User: The target is a TNase-like domain-containing protein from Gammaproteobacteria, possibly just one domain of it. Target sequence: MLDGDTIEVLQDKKPVRIRLANIDAPEKKQAFGRWSTNQLKGLVAALPVTVTYTQTDRYGRIIGRVFTANGTEANRFMVQSGAAWVYDKYNSDNSLPALQRAAQEQKRGLWADSQPVPPWEWRHSK

The starting design is an 84-residue minibinder: SDDDVVLTVTIDGDKVKYKSKKKSKKLSKKKRKKVKKAAKAIAKVAKKLGIKKFTLFAPLGGSNVIYAKAKDPVLIFYLNNVLN

Where does it sit?

Model: It lies along the exposed edge of a target strand, Val49 to Tyr53, pairing with it through the binder's fifth strand. The binder's second helix rests near target Thr50 and Phe67, and its tail reaches the target's N-terminal residues. All structures and outcomes here are computed, not measured. Each variant is compared with the reference, the best design up to that point.

User: Is the binder predicted to bind better with methionine in place of its Ile76?

Model: No, far worse. Ile76 makes a backbone hydrogen bond with target Val51, and with methionine the binder has no reliable placement. Beta-branched side chains favor strands, so flexible methionine may weaken the pairing.

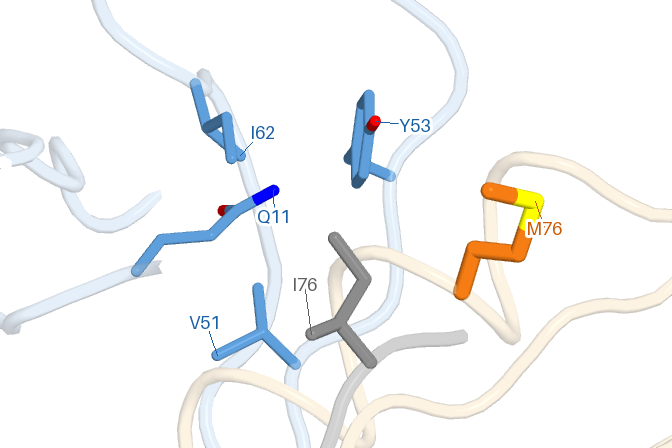
Methionine in place of Ile76, overlaid on the earlier pose near target Gln11, Val51, Tyr53 and Ile62, with the old side chain gray, the new orange and the target blue. Only one of the repeated predictions is pictured each time, with dashes for its possible hydrogen bonds; a bond that most other predictions lack is treated as absent in the text.

User: Explain whether arginine in place of Ile42 gains or loses affinity.

Model: It loses a great deal of predicted affinity. Ile42, in the second helix, only grazes target Thr50, yet arginine leaves the pose uncertain. So light a contact hardly explains this; perhaps the charge disrupts the binder's own packing.

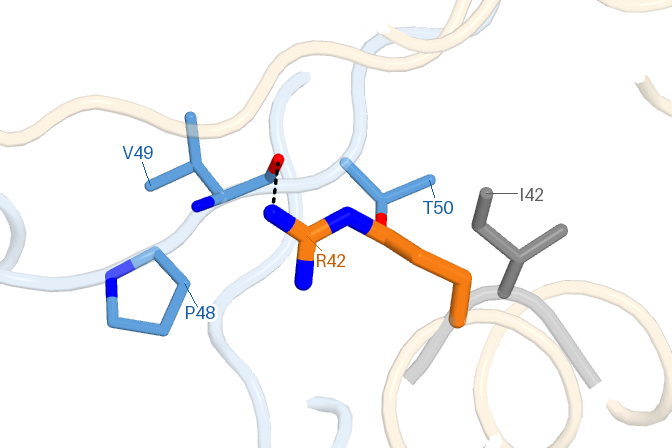
Arginine in place of Ile42, near target Pro48, Val49 and Thr50.

User: Briefly: tryptophan in place of Leu75, and binding?

Model: It severely impairs predicted binding. Leu75, on the pairing strand, rests against target Thr52, whereas the variant finds no convincing position. The large ring may not fit there.

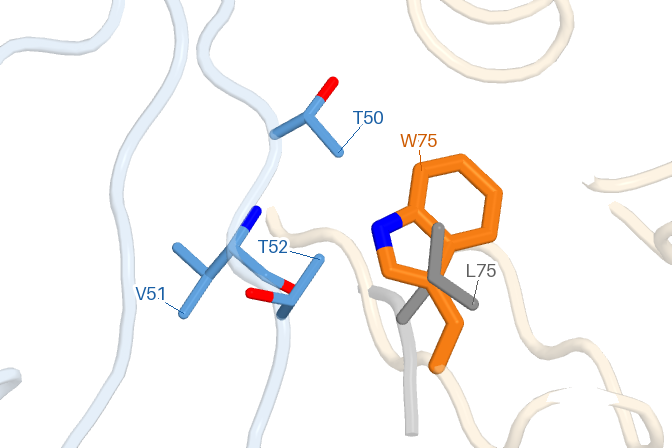
Tryptophan in place of Leu75, near target Thr50, Val51 and Thr52.

User: Does isoleucine in place of Asn64 make it bind better?

Model: No, the prediction is worse. This loop asparagine touches target Leu10 and hydrogen-bonds to its backbone. Isoleucine's side chain cannot make that bond, which may be why the placement becomes unreliable.

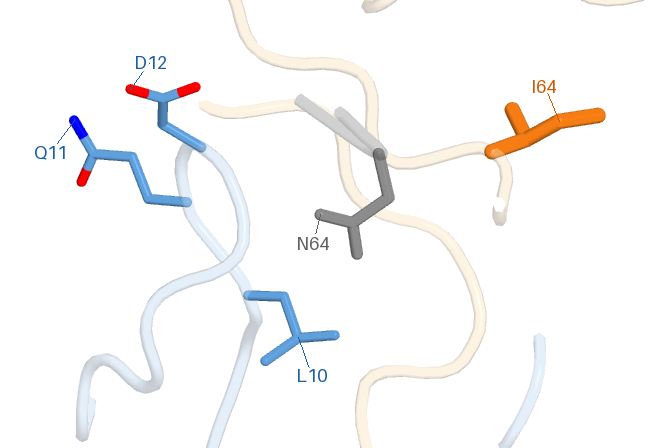
Isoleucine in place of Asn64, near target Leu10, Gln11 and Asp12.

User: Does threonine in place of Val74 gain or lose affinity?

Model: It gains predicted affinity and becomes the reference. Val74 pairs with the backbone of target Tyr53, while threonine only brushes that residue, so the contacts do not explain the gain. Threonine keeps the branched shape and adds a hydroxyl, which might suit a position near solvent.

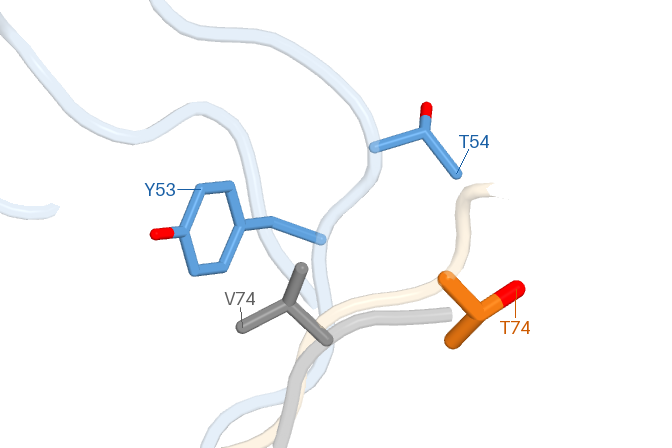
Threonine in place of Val74, near target Tyr53 and Thr54.

User: What does arginine in place of Lys48 do to binding?

Model: It impairs modelled binding. Lys48, in the second helix, has only a glancing contact with target Gly71. Arginine hydrogen-bonds to that glycine's backbone but brings its positive charge near target Arg76, and repulsion may outweigh the new bond.

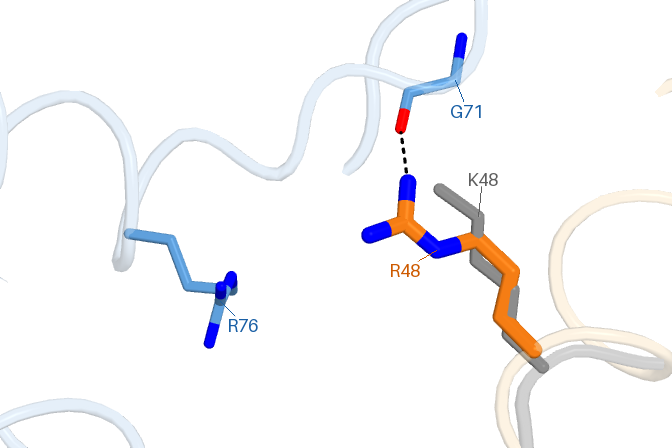
Arginine in place of Lys48, near target Gly71 and Arg76.

User: Is binding better with phenylalanine in place of Leu75?

Model: No, it is predicted to be much worse. Leu75 now lightly touches target Val51, Thr52 and Tyr53, and phenylalanine leaves no dependable pose. Together with the tryptophan result, this suggests that aromatic bulk is poorly tolerated here.

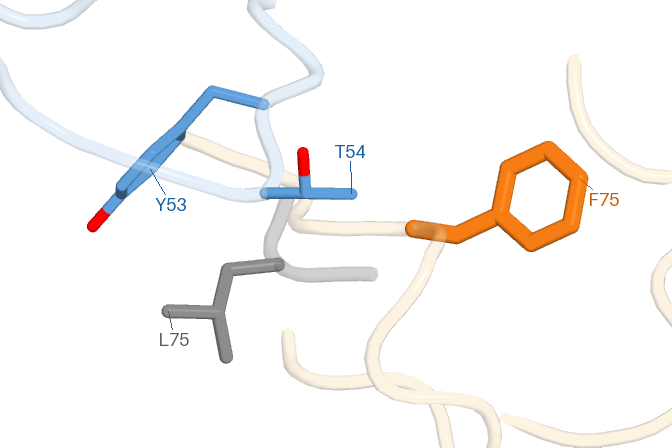
Phenylalanine in place of Leu75, overlaid on the earlier pose near target Tyr53 and Thr54.

User: Explain whether affinity rises or falls with glycine in place of Pro73 and glutamine in place of Leu79.

Model: Predicted affinity rises sharply, and this variant is the new reference. Pro73 skims target Tyr53 and Thr54, while glycine makes no lasting contact. Leu79 only grazes target Pro48 and Val49, but glutamine lies against Val9, hydrogen-bonds to the Leu10 backbone and pairs its own backbone with Val49.

In the starting design, binder Tyr78 is the partner of Val49, so the strand now sits one residue out of its original register. Glutamine plausibly anchors this arrangement and glycine may free the strand's start, but neither swap is tested alone.

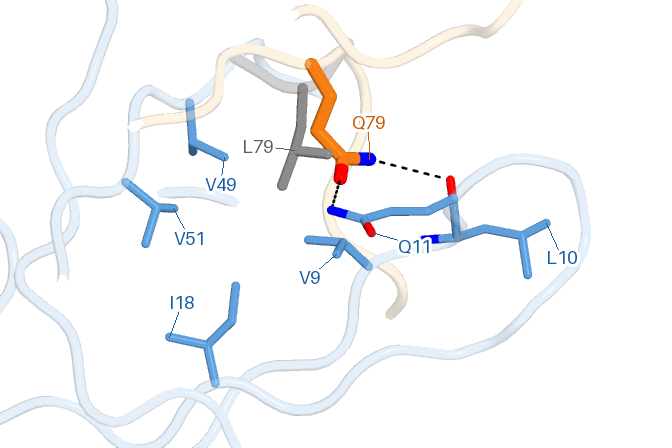
Glutamine in place of Leu79, near target Val9, Leu10, Gln11, Ile18, Val49 and Val51.

User: Briefly: asparagine in place of Gln79?

Model: It badly impairs predicted binding. Glutamine's contacts with target Val9, Leu10 and Val49 give way to an uncertain pose. Asparagine has the same amide on a side chain one carbon shorter, so reach probably matters.

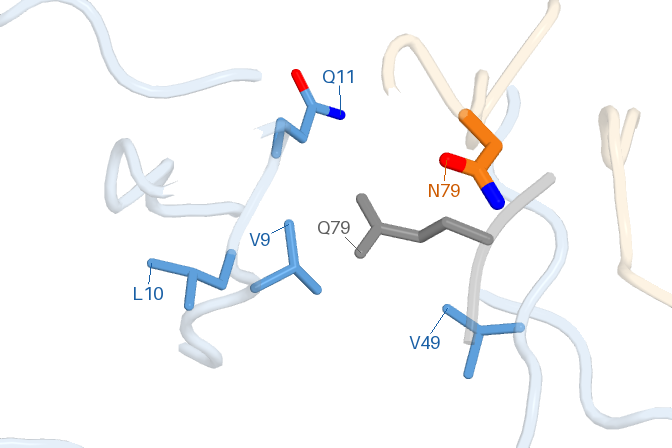
Asparagine in place of Gln79, overlaid on the earlier pose near target Val9, Leu10, Gln11 and Val49.

User: Does it bind better with phenylalanine in place of Leu83?

Model: No, worse in the prediction. Leu83, in the tail, pairs with the backbone of target Glu8 and lies along Glu8, Val9 and Leu10. Phenylalanine sits against Ala45 instead. Binder Asn81 gains a hydrogen bond to the target Leu47 backbone, but Gln79 loses its bond to Leu10. The ring seems to pull the tail into a less favorable arrangement.

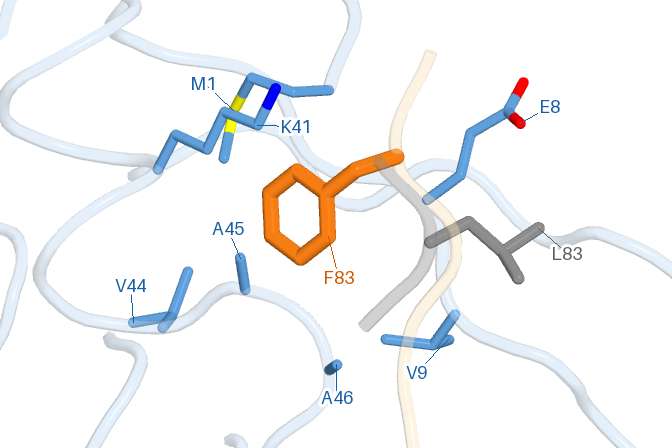
Phenylalanine in place of Leu83, near target Met1, Glu8, Val9, Lys41, Val44, Ala45 and Ala46.

User: Is affinity gained or lost with threonine in place of Val65?

Model: Neither; predicted affinity is about the same, and the reference keeps valine. In this loop, valine rests on target Gln11, whereas threonine hydrogen-bonds to Asp12. One modest contact appears to replace another.

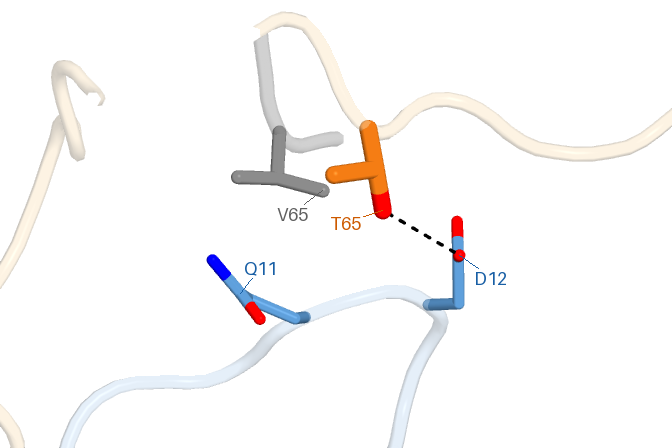
Threonine in place of Val65 near target Gln11 and Asp12, with the old binder overlaid on the new pose.

User: How do glutamate in place of Leu75 and leucine in place of Asn81 affect binding?

Model: Together they impair computed binding. Glutamate keeps Leu75's backbone pairing and packing with target Tyr53 and adds a hydrogen bond to it. Asn81 only skims target Val9 and Ala46 to Pro48, but leucine settles against Ile7 and Val44. Binder Val82 loses those two residues and Val49, moving to Leu10, while Leu83 picks up Ala45. Leucine may be displacing Val82 from its hydrophobic site, though the two swaps cannot be separated.

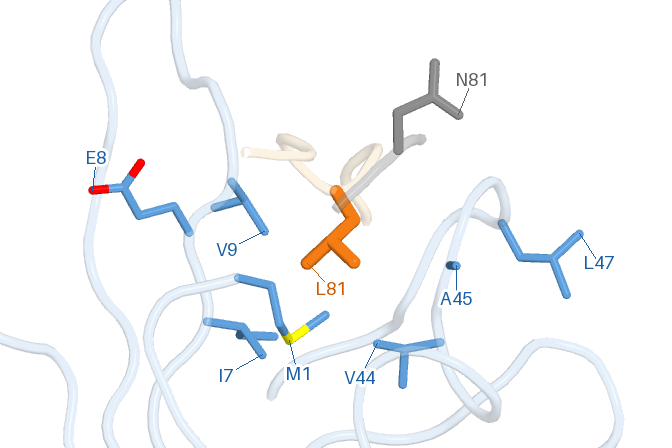
Leucine in place of Asn81, near target Met1, Ile7, Glu8, Val9, Val44, Ala45 and Leu47.

User: Is binding better with isoleucine in place of Ala41?

Model: No, it is predicted to be far worse. Both side chains only brush target Thr50. Binder Lys44 loses its hydrogen bond to the target Ala69 backbone, while Asn81 gains backbone pairing with Leu10. The added bulk may shift the second helix, though these contacts hardly account for so large a drop.

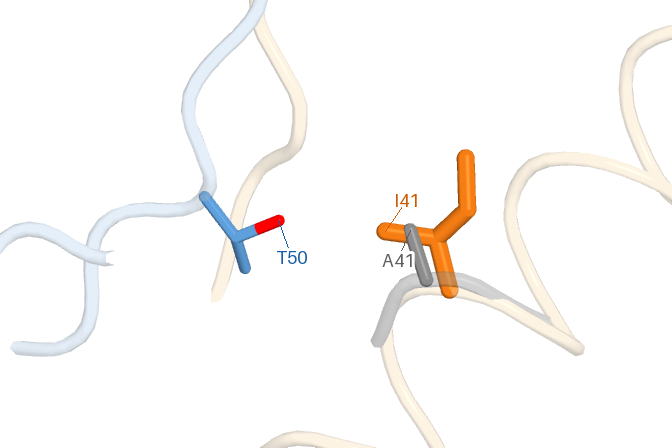
Isoleucine in place of Ala41, near target Thr50.

User: Explain whether aspartate in place of Thr55 gains or loses affinity.

Model: It gains predicted affinity and is carried forward as the reference. Neither residue, in the binder's third strand, has a stable contact with the target, so the interface offers no explanation. An indirect effect of negative charge on this lysine-rich binder is one possibility.

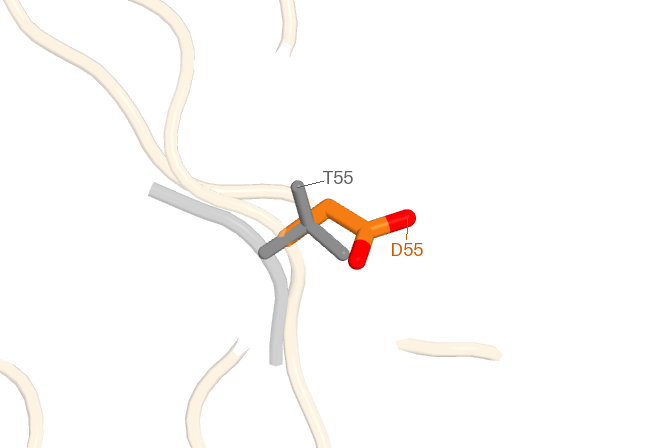
Aspartate in place of Thr55, with no target residue close enough to be drawn.

User: Briefly: leucine in place of Val82, and binding?

Model: It impairs predicted binding. Val82 nestles among target Ile7, Val44, Ala45 and Val49 and makes backbone bonds with Ala46 and Leu47. Leucine touches Val9, Val44, Leu47 and Val49 but lacks those bonds. Its neighbors rearrange too: binder Asn80, Asn81 and Leu83 find new contacts, while Asn81 leaves target Ala46 and Asn84 stops pairing with Met1. The site seems sized for valine.

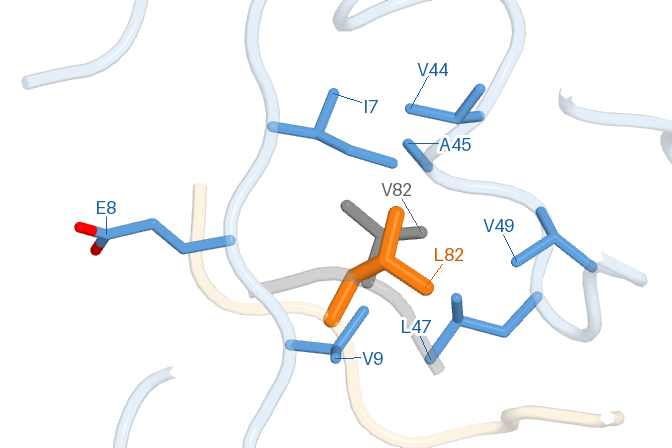
Leucine in place of Val82, near target Ile7, Glu8, Val9, Val44, Ala45, Leu47 and Val49.

User: Does it bind better with glutamine in place of Lys44 and arginine in place of Lys48?

Model: No, the modelled binding is worse. Lys44 hydrogen-bonds to the target Ala69 backbone, while glutamine holds no contact. Arginine keeps Lys48's contact with Gly71 and adds a hydrogen bond to its backbone. The binder's tail also loses its links to target Met1 and Ala46. Arginine is unfavorable by itself in the earlier variant, so glutamine's share of the loss is unclear.

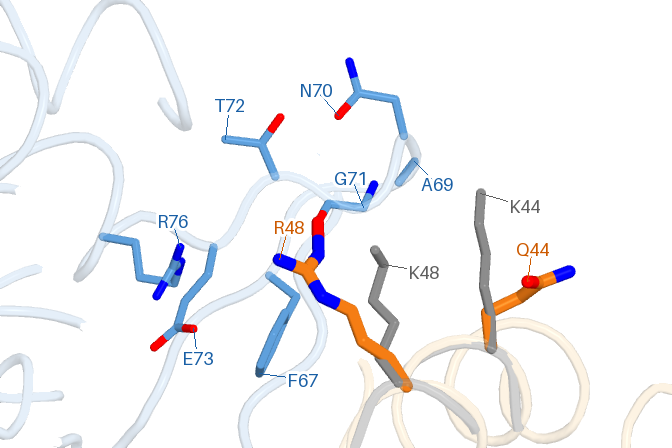
Glutamine in place of Lys44 and arginine in place of Lys48, near target Phe67, Ala69 to Glu73 and Arg76.

User: Is affinity gained or lost with isoleucine in place of Thr74 and aspartate in place of Asn81?

Model: Predicted affinity is lost. Thr74 only grazes target Thr52 to Thr54, but isoleucine hydrogen-bonds through its backbone to Thr52 and Tyr53 and rests against the tyrosine. Position 81 moves from touching target Ala46 to pairing with Leu10.

Binder Leu75 shifts from Tyr53 to Thr52, Ile76 pairs with Val51, and Phe77 meets Pro48. That is the starting register again, which may explain the loss, although either swap could be responsible.

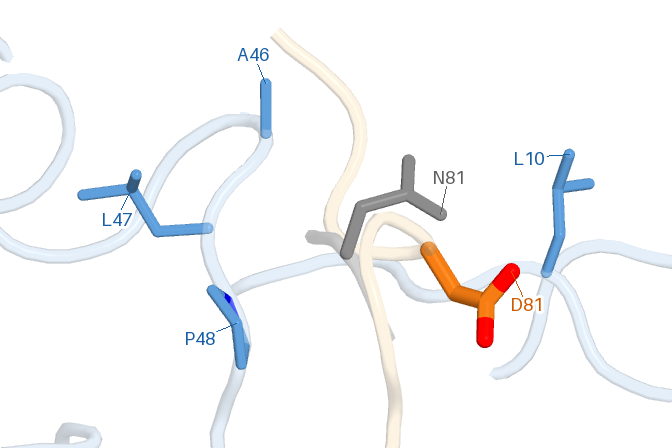
Aspartate in place of Asn81, near target Leu10, Ala46, Leu47 and Pro48.

User: Which design is best overall?

Model: It is the one carrying Asp55, Gly73, Thr74 and Gln79, predicted with a confident interface to bind far better than the start: SDDDVVLTVTIDGDKVKYKSKKKSKKLSKKKRKKVKKAAKAIAKVAKKLGIKKFDLFAPLGGSNVIYAKAKDGTLIFYQNNVLN

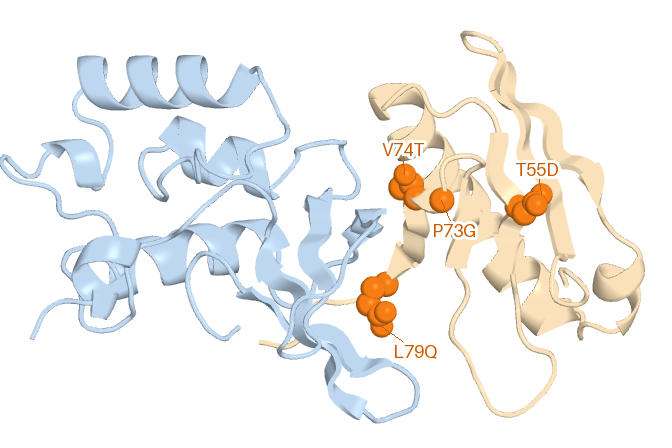
The final complex, with the target pale blue, the binder pale orange and side chains that differ from the start as orange spheres.

User: What does this target want from a binder?

Model: The predictions favor a strand in which binder Leu75, Phe77 and Gln79 pair with target Tyr53, Val51 and Val49. Phe77 supplies an aromatic side chain against target Ile18, Val51, Tyr53 and Ile62, while position 79 needs an amide long enough to reach the Leu10 backbone. In the tail, they favor compact Val82 in the hydrophobic site around target Ile7 and Val44, with Leu83 along Glu8 to Leu10.

On the binder's helix, Val45 and Leu49 cover target Phe67, and the lysines at 44 and 48 meet the loop at Ala69 and Gly71. Binder Asn64 is worth keeping, position 65 accepts valine or threonine, and Thr74 and Asp55 help for unclear reasons.

The predictions disfavor aromatic rings at binder positions 75 and 83, bulkier residues at 41 and 82, arginine at 42 or 48, and methionine at 76, as tested in the starting register. An extra hydrogen bond is no guarantee of a predicted gain, especially when the strand or tail shifts with it.